# Nanobody substitutions against a phage gp6-like head-tail connector protein

Target, the phage gp6-like head-tail connector protein: MEQITNDVLEQFKARMRITHSAEDDNLKRLLSFSISAIKSSCGPFDINGTEDTDQRAKELVFERTRYAYNDAVEYFEDNFLSDLTSLGISLITTTTTTMSEG

Starting nanobody, numbered sequentially along the chain: EVQLVESGGGLVKPGGSLRLSCAASGFKDGIDYMAWFRQAPGKEREFVSAIDNGDKTHYVDSVKGRFTISRDNAKNSLYLQMNSLRAEDTAVYYCAAIRLLSGFRLEAVYWGQGTLVTVSS

Co-folded model of the target and the binder:
């Protein structure tokens, strides 16, 4: 489970125009779930990284978290299917992600 | 049965151009993306560019504006036009074919043997 830095939390709050701290623990939990979900779906990245793929993954984490915050997470994957696919392809390594034959 | 054969690599001076080709066979259906990856000496293989069945393209930032991916469905061929080459582009370039499960999950990745590109004065 990735630790959520205050910087990541504040960036998300700014995106959502949240100016209080009353929900910080819940927002950190939602962000952590979204990081795990995007890693599972697409592959490894560093939420604090500066690589193109890290930044693209972070955008998807923030969008998933926004959907979860608004009780709409079931719509996230369909709405971001192209971006999720593109990220997953960009993260393919020689030790490829899970595959099945046939 | 599934085969990917790269060609077009070579030695070129900085600022020069090369065109890589990848001939694909054995997967008439079920391929959702074709892609180029590269591996520089001492580094992990990294994504360069991809193209889907609708000709939507993706590039790593370091090659945008210099590299162009394209394909010819009639020949089952993938191309990478590389312009304004830099020393940092030196790598073995690999063609990849990617099959997805329903949605966006990877089912299979098929790799070619690679073609060497050296950019040197």
């Amino acid at each position: 489970m990735e630790q959520i830095t205050n910087d990541v939390l504040e960036q998300f709050k700014a995106r959502m125009r949240i100016t209080h701290s009353a929900e910080d623990d819940n927002l950190k939990r939602l962000l952590s779930f979204s990081i795990s979900a995007i890693k599972s779906s697409c592959g490894p990245f560093d939420i604090n990284g500066t690589e193109d793929t890290d930044q693209r993954a972070k955008e998807l984490v923030f969008e998933r978290t926004r959907y979860a915050y608004n009780d709409a997470v079931e719509y996230f994957e369909d709405n971001f299917l192209s971006d999720l696919t593109s990220l997953g392809i960009s993260l393919i390594t020689t030790t490829t992600t899970t595959m099945s034959e046939g | 049965e599934v085969q990917l054969v790269e060609s077009g690599g070579g030695l070129v001076k900085p600022g020069g151009s090369l065109r890589l080709s990848c001939a694909a066979s054995g997967f008439k259906d079920g391929i959702d993306y074709m892609a180029w990856f590269r591996q520089a000496p001492g580094k992990e293989r990294e994504f360069v560019s991809a193209i889907d069945n609708g000709d939507k393209t993706h590039y790593v930032d370091s090659v945008k504006g210099r590299f162009t991916i394209s394909r010819d469905n009639a020949k089952n061929s993938l191309y990478l036009q590389m312009n304004s080459l830099r020393a940092e582009d030196t790598a073995v370039y690999y063609c990849a074919a990617i099959r997805l499960l329903s949605g966006f999950r990877l089912e299979a990745v098929y790799w070619g043997q690679g073609t060497l590109v050296t950019v040197s004065s």

All structures and binding effects described here are computed predictions, not laboratory measurements.

## Glu107→Leu

What happens when Glu107→Leu removes a charge from the binder's CDR3 loop? The substitution is predicted to diminish binding, so the starting design remains the parent sequence. Glu107 only grazes target Met99, and the candidate cannot be placed reliably on the target, so the contacts offer no explanation.

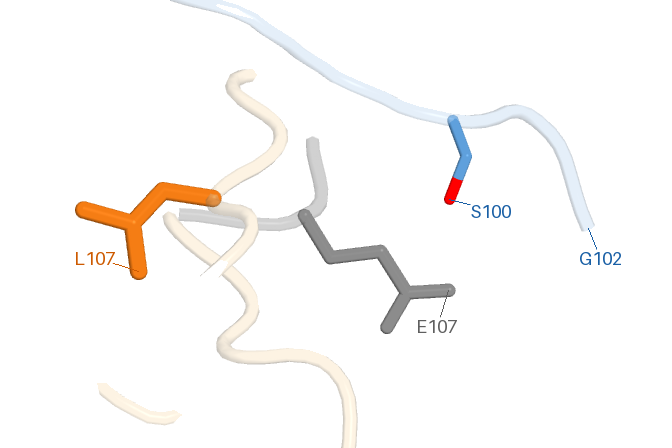
Glu107→Leu is laid onto the parent's pose near target Ser100 and Gly102, with the old side chain gray, the new one orange and target residues blue. Here and below, any dashes link polar atoms that lie close in one sampled model; only those that persist from model to model count as bonds in the text.

## His58→Leu/Ile98→Leu

How does the binder fare with His58→Leu/Ile98→Leu, in CDR2 and CDR3 respectively? The pair is predicted to boost binding greatly, and this candidate becomes the parent sequence. His58 hydrogen-bonds to target Ser86, whereas Leu58 rests against Ser82 and Thr85 on the same helix. Leu98 keeps isoleucine's target partners, Ile89 and Ile92.

The pose also shifts. Binder Phe104 gains a backbone hydrogen bond with target Ser41, binder Lys56 loses its bond to target Ser82, and binder Asp61 no longer sits near the like charge of target Asp52. Better overall seating may explain the gain, but neither leucine can be credited alone.

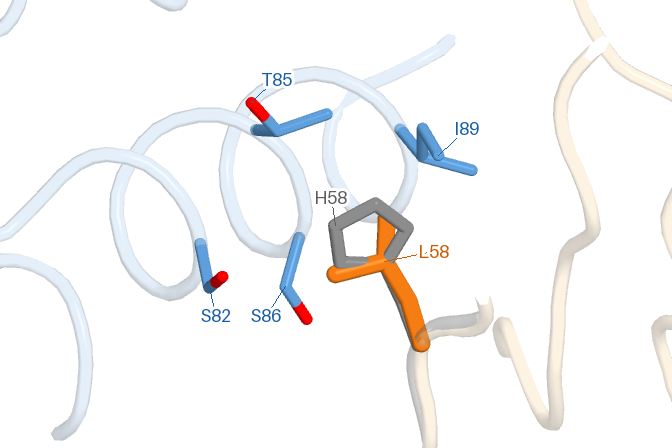
His58→Leu is shown with target Ser82, Thr85, Ser86 and Ile89, the old binder laid onto the new pose.

## Arg105→Trp

What does Arg105→Trp do in CDR3? It is predicted to diminish binding sharply, and arginine stays. Both residues form a backbone hydrogen bond with target Ser41, but the packing moves from target Ser41 and Cys42 to Cys42, Gly43 and Pro44. A rigid ring system may suit this helix end less well than a flexible, charged side chain.

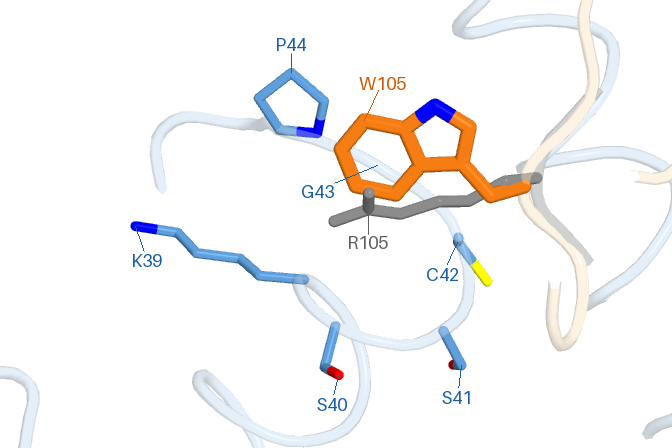
Arg105→Trp appears beside target Lys39 through Pro44.

## Gly103→Tyr/Phe104→Leu

What if Gly103→Tyr/Phe104→Leu moves an aromatic ring one place along CDR3? This is predicted to diminish binding greatly, and the parent is retained. Tyr103 reaches target Ser41 and Glu77, where glycine only brushes Ser41. Leu104 still touches target Ser41, Leu81, Leu84 and Thr85, but loses Cys42, Glu77 and the backbone bond to Ser41. Leucine may underfill the site, although either substitution could be responsible.

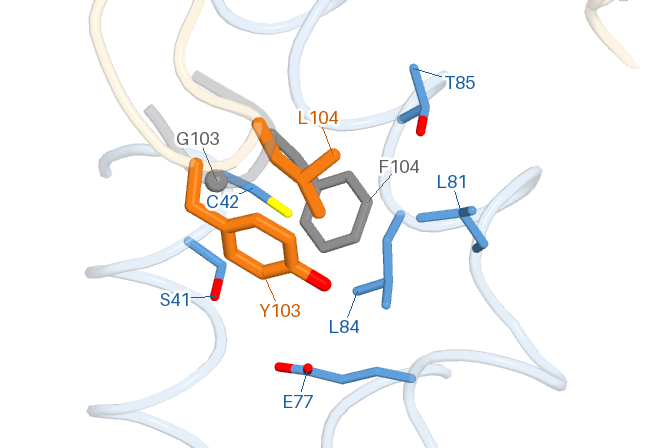
Gly103→Tyr/Phe104→Leu is drawn with target Ser41, Cys42, Glu77, Leu81, Leu84 and Thr85.

## Leu58→Ser/Phe104→Trp

How does Leu58→Ser/Phe104→Trp, shrinking one side chain and enlarging another, compare? It is predicted to diminish binding substantially, so neither substitution is kept. Trp104 retains phenylalanine's contacts and adds a hydrogen bond to target Thr85. Ser58, however, makes no lasting contact, and binder Phe37 and Phe47 lose target Ile89 and Ser86, respectively. Lost packing may outweigh the new bond, or tryptophan may fit awkwardly.

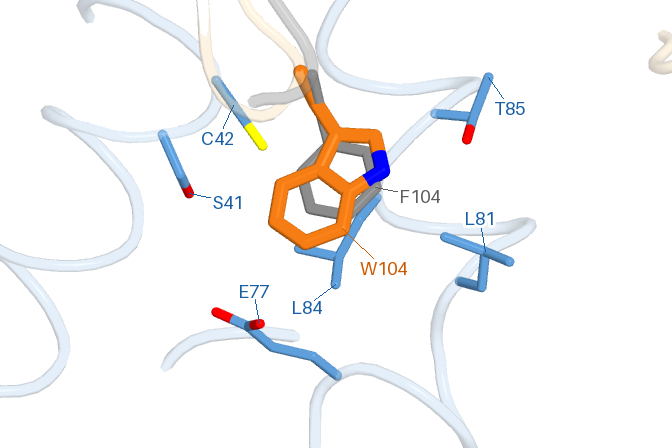
Phe104→Trp sits among target Ser41, Cys42, Glu77, Leu81, Leu84 and Thr85.

## Phe104→Ser

What follows from Phe104→Ser alone? The substitution is predicted to diminish binding steeply and is dropped. The backbone bond with target Ser41 survives, but the ring's broad packing dwindles to target Leu84. This suggests that much of the position's value lies in burying a large nonpolar side chain.

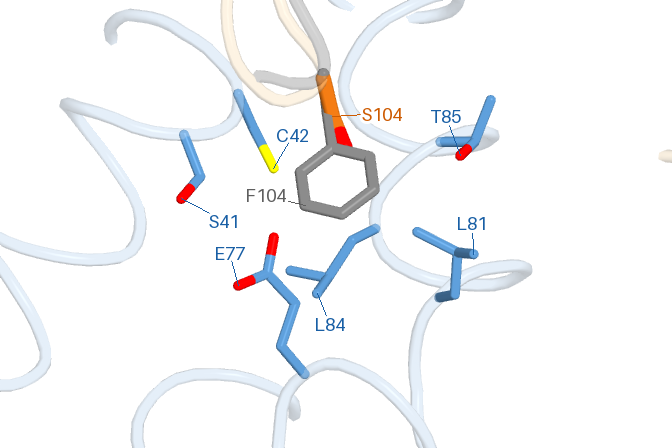
Phe104→Ser is shown with target Ser41, Cys42, Glu77, Leu81, Leu84 and Thr85.

## Gly103→Thr

And Gly103→Thr, next door in CDR3? It is predicted to diminish binding, so glycine remains. Threonine only skims target Ser41 and Glu77, while binder Phe37 and Arg45 gain contacts with target Thr93. These contacts do not explain the decline; the loop may need glycine's backbone freedom.

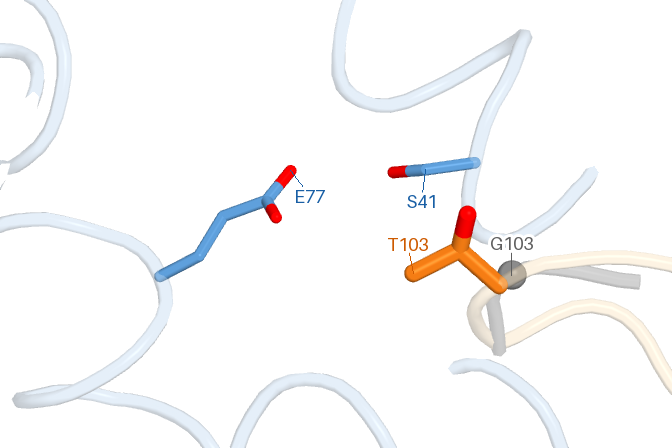
Gly103→Thr is drawn near target Ser41 and Glu77.

## Leu100→Arg

What comes of adding a charge to CDR3 with Leu100→Arg? It is predicted to boost binding and joins the parent sequence. Neither residue touches the target consistently. Binder Phe37 and Arg45 gain contacts with target Thr93, but the same ones appear with Gly103→Thr, so they cannot settle the matter. Arginine may simply suit a solvent-facing position better.

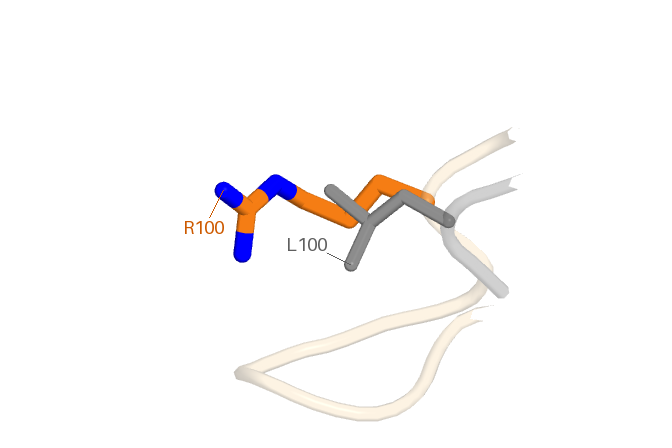
Leu100→Arg is shown with no target residue near enough to draw.

## Leu98→Lys

How does a positive charge fare with Leu98→Lys? It is predicted to diminish binding severely, and the parent stands. Leu98 lies against target Ile89 and Ile92, while the lysine candidate has no dependable modelled pose. The cost of burying a charge against nonpolar side chains is a plausible cause.

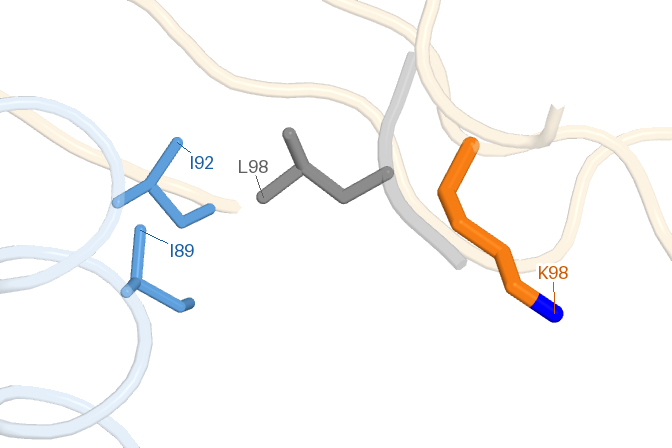
Leu98→Lys is laid onto the parent's pose beside target Ile89 and Ile92.

## Tyr33→Phe/Leu98→Val

What is the effect of trimming side chains in CDR1 and CDR3 with Tyr33→Phe/Leu98→Val? Together they are predicted to diminish binding greatly and are set aside. Phe33 keeps tyrosine's contact with target Thr85, while Val98 holds target Ile92 but loses Ile89. Valine may be too short, though the missing tyrosine hydroxyl could also matter.

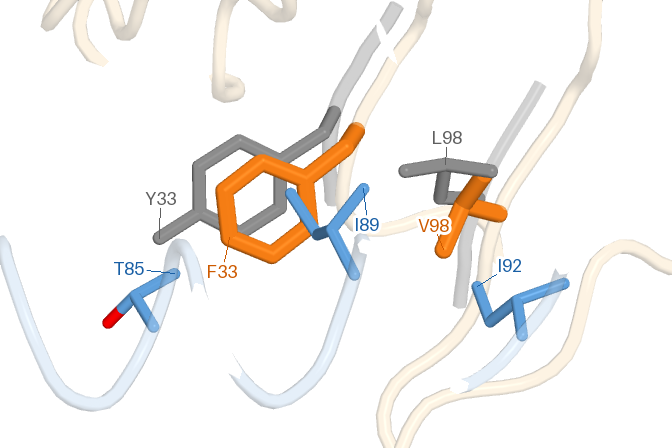
Tyr33→Phe/Leu98→Val appears with target Thr85, Ile89 and Ile92.

## Leu58→Tyr

What does a ring bring to CDR2 in Leu58→Tyr? The change is predicted to diminish binding, so leucine is kept. Tyrosine retains target Thr85 and trades Ser82 for Ile89. Meanwhile, binder Phe37, Phe47 and Phe104 lose target Ile89, Ser86 and Glu77, respectively, suggesting that the extra bulk unsettles packing elsewhere.

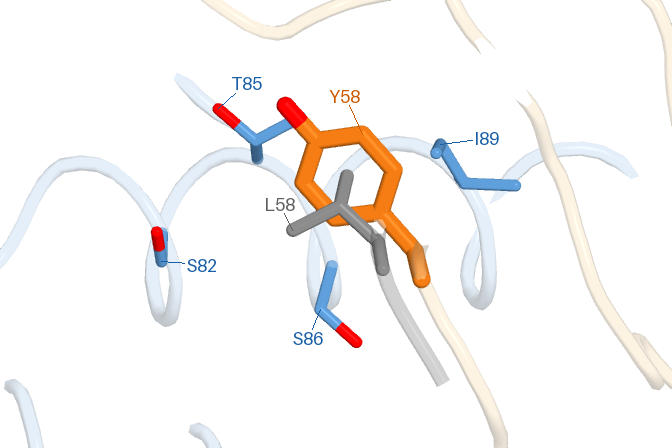
Leu58→Tyr is drawn with target Ser82, Thr85, Ser86 and Ile89.

## Leu98→Met

How does the conservative substitution Leu98→Met turn out? It is predicted to diminish binding sharply and is not carried forward. Both residues touch target Ile89 and Ile92, so the contacts do not account for the difference. Leucine's branched shape may fit more snugly than methionine's flexible chain.

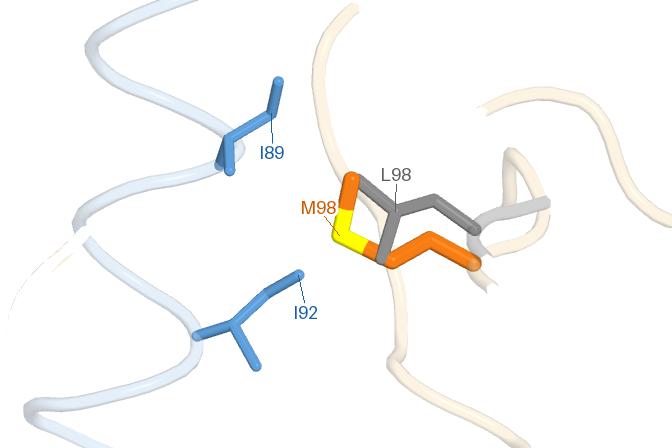
Leu98→Met is shown against target Ile89 and Ile92.

## Tyr33→Asn/Arg105→Ser

What happens with the smaller polar residues of Tyr33→Asn/Arg105→Ser? They are predicted to diminish binding greatly, leaving the parent unchanged. In the parent, Tyr33 leans on target Thr85, and Arg105 hydrogen-bonds to the target backbone at Ser40 and Ser41. The candidate's placement is uncertain, so its contacts cannot be compared and neither substitution can be singled out.

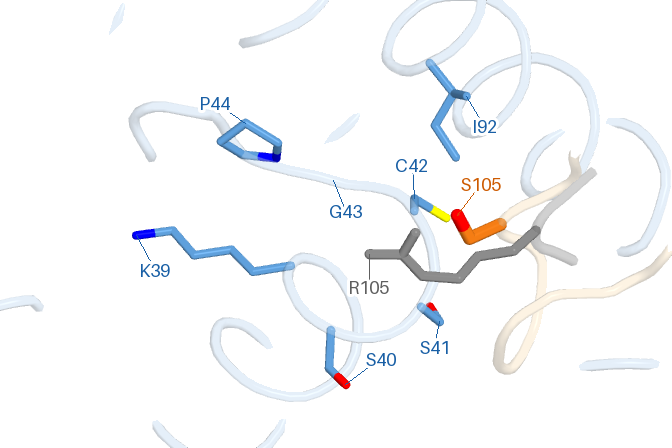
Arg105→Ser is drawn with target Lys39 through Pro44 and Ile92.

## Arg105→Tyr

What about Arg105→Tyr, a ring with a polar tip? It is predicted to diminish binding substantially, and Arg105 stays. Tyrosine keeps the backbone bond with target Ser41 and touches Cys42 and Gly43, but loses arginine's bond to the Ser40 backbone. Taken with the tryptophan result, this suggests that the helix end favors a long hydrogen-bond donor able to bend toward its carbonyls.

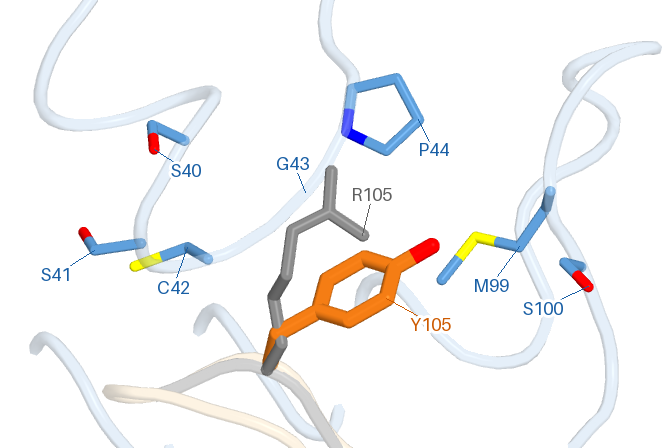
Arg105→Tyr appears with target Ser40 through Pro44, Met99 and Ser100.

## Ala108→Val

What does a little more bulk do in CDR3 with Ala108→Val? It is predicted to leave binding about the same, so the parent is retained. Valine settles against target Ile92, which alanine scarcely reaches, but binder Leu106 loses target Gly88 and Ile92. The gain and loss may cancel.

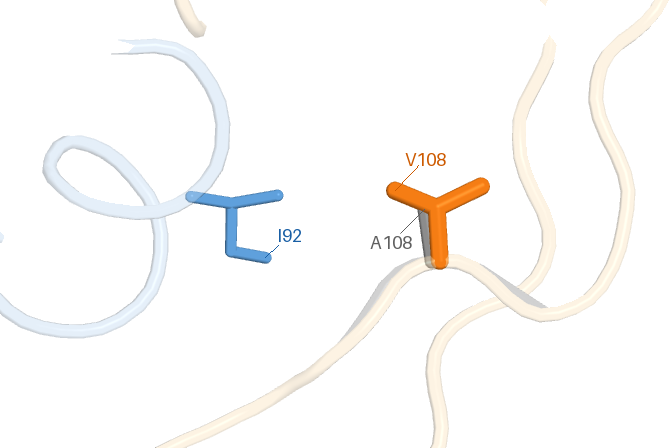
Ala108→Val is shown beside target Ile92.

## Leu106→Phe

How does CDR3 respond to Leu106→Phe? The substitution is predicted to boost binding and enters the parent sequence. Leucine touches target Gly88, Ile89 and Ile92, whereas phenylalanine spans Thr85, Ile89 and Ile92. The ring probably covers more of the nonpolar surface along these successive helical turns.

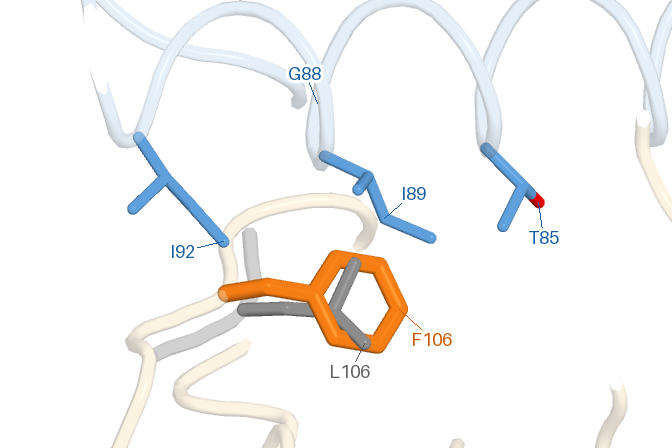
Leu106→Phe is drawn with target Thr85, Gly88, Ile89 and Ile92.

## What this target wants from a binder

The best-ranked candidate carries His58→Leu/Ile98→Leu/Leu100→Arg/Leu106→Phe. This combination is predicted to boost binding greatly over the start, and its interface is modelled with confidence.

Its sequence is: EVQLVESGGGLVKPGGSLRLSCAASGFKDGIDYMAWFRQAPGKEREFVSAIDNGDKTLYVDSVKGRFTISRDNAKNSLYLQMNSLRAEDTAVYYCAALRRLSGFRFEAVYWGQGTLVTVSS

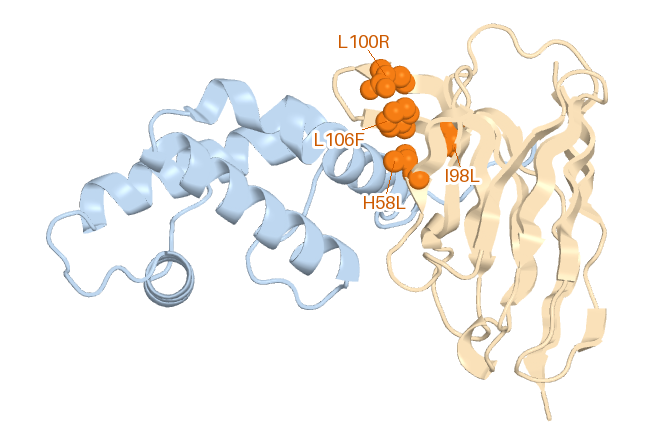
The whole final complex shows the target in pale blue and the binder in pale orange, with side chains that differ from the start as orange spheres.

The predictions favor closely fitted nonpolar side chains along the target helix from Leu81 to Thr93. On the binder, that means leucine at 58 against target Ser82 and Thr85, leucine at 98 against target Ile89 and Ile92, and phenylalanine at 106 along the same face. Binder Tyr33 and framework residues Phe37, Arg45, Phe47 and Trp111 complete this surface.

They also favor binder Phe104, which bridges that helix and target Ser41, and binder Arg105, which hydrogen-bonds to the target backbone from Lys39 to Ser41. Glycine is preferred at binder position 103, arginine at 100 and glutamate at 107, despite little direct contact.

The predictions argue against serine at binder position 104, tryptophan or tyrosine at 105, tyrosine at 58, and lysine or even methionine at 98. Shape appears to matter alongside hydrophobicity, and an added contact is best judged together with whatever it displaces.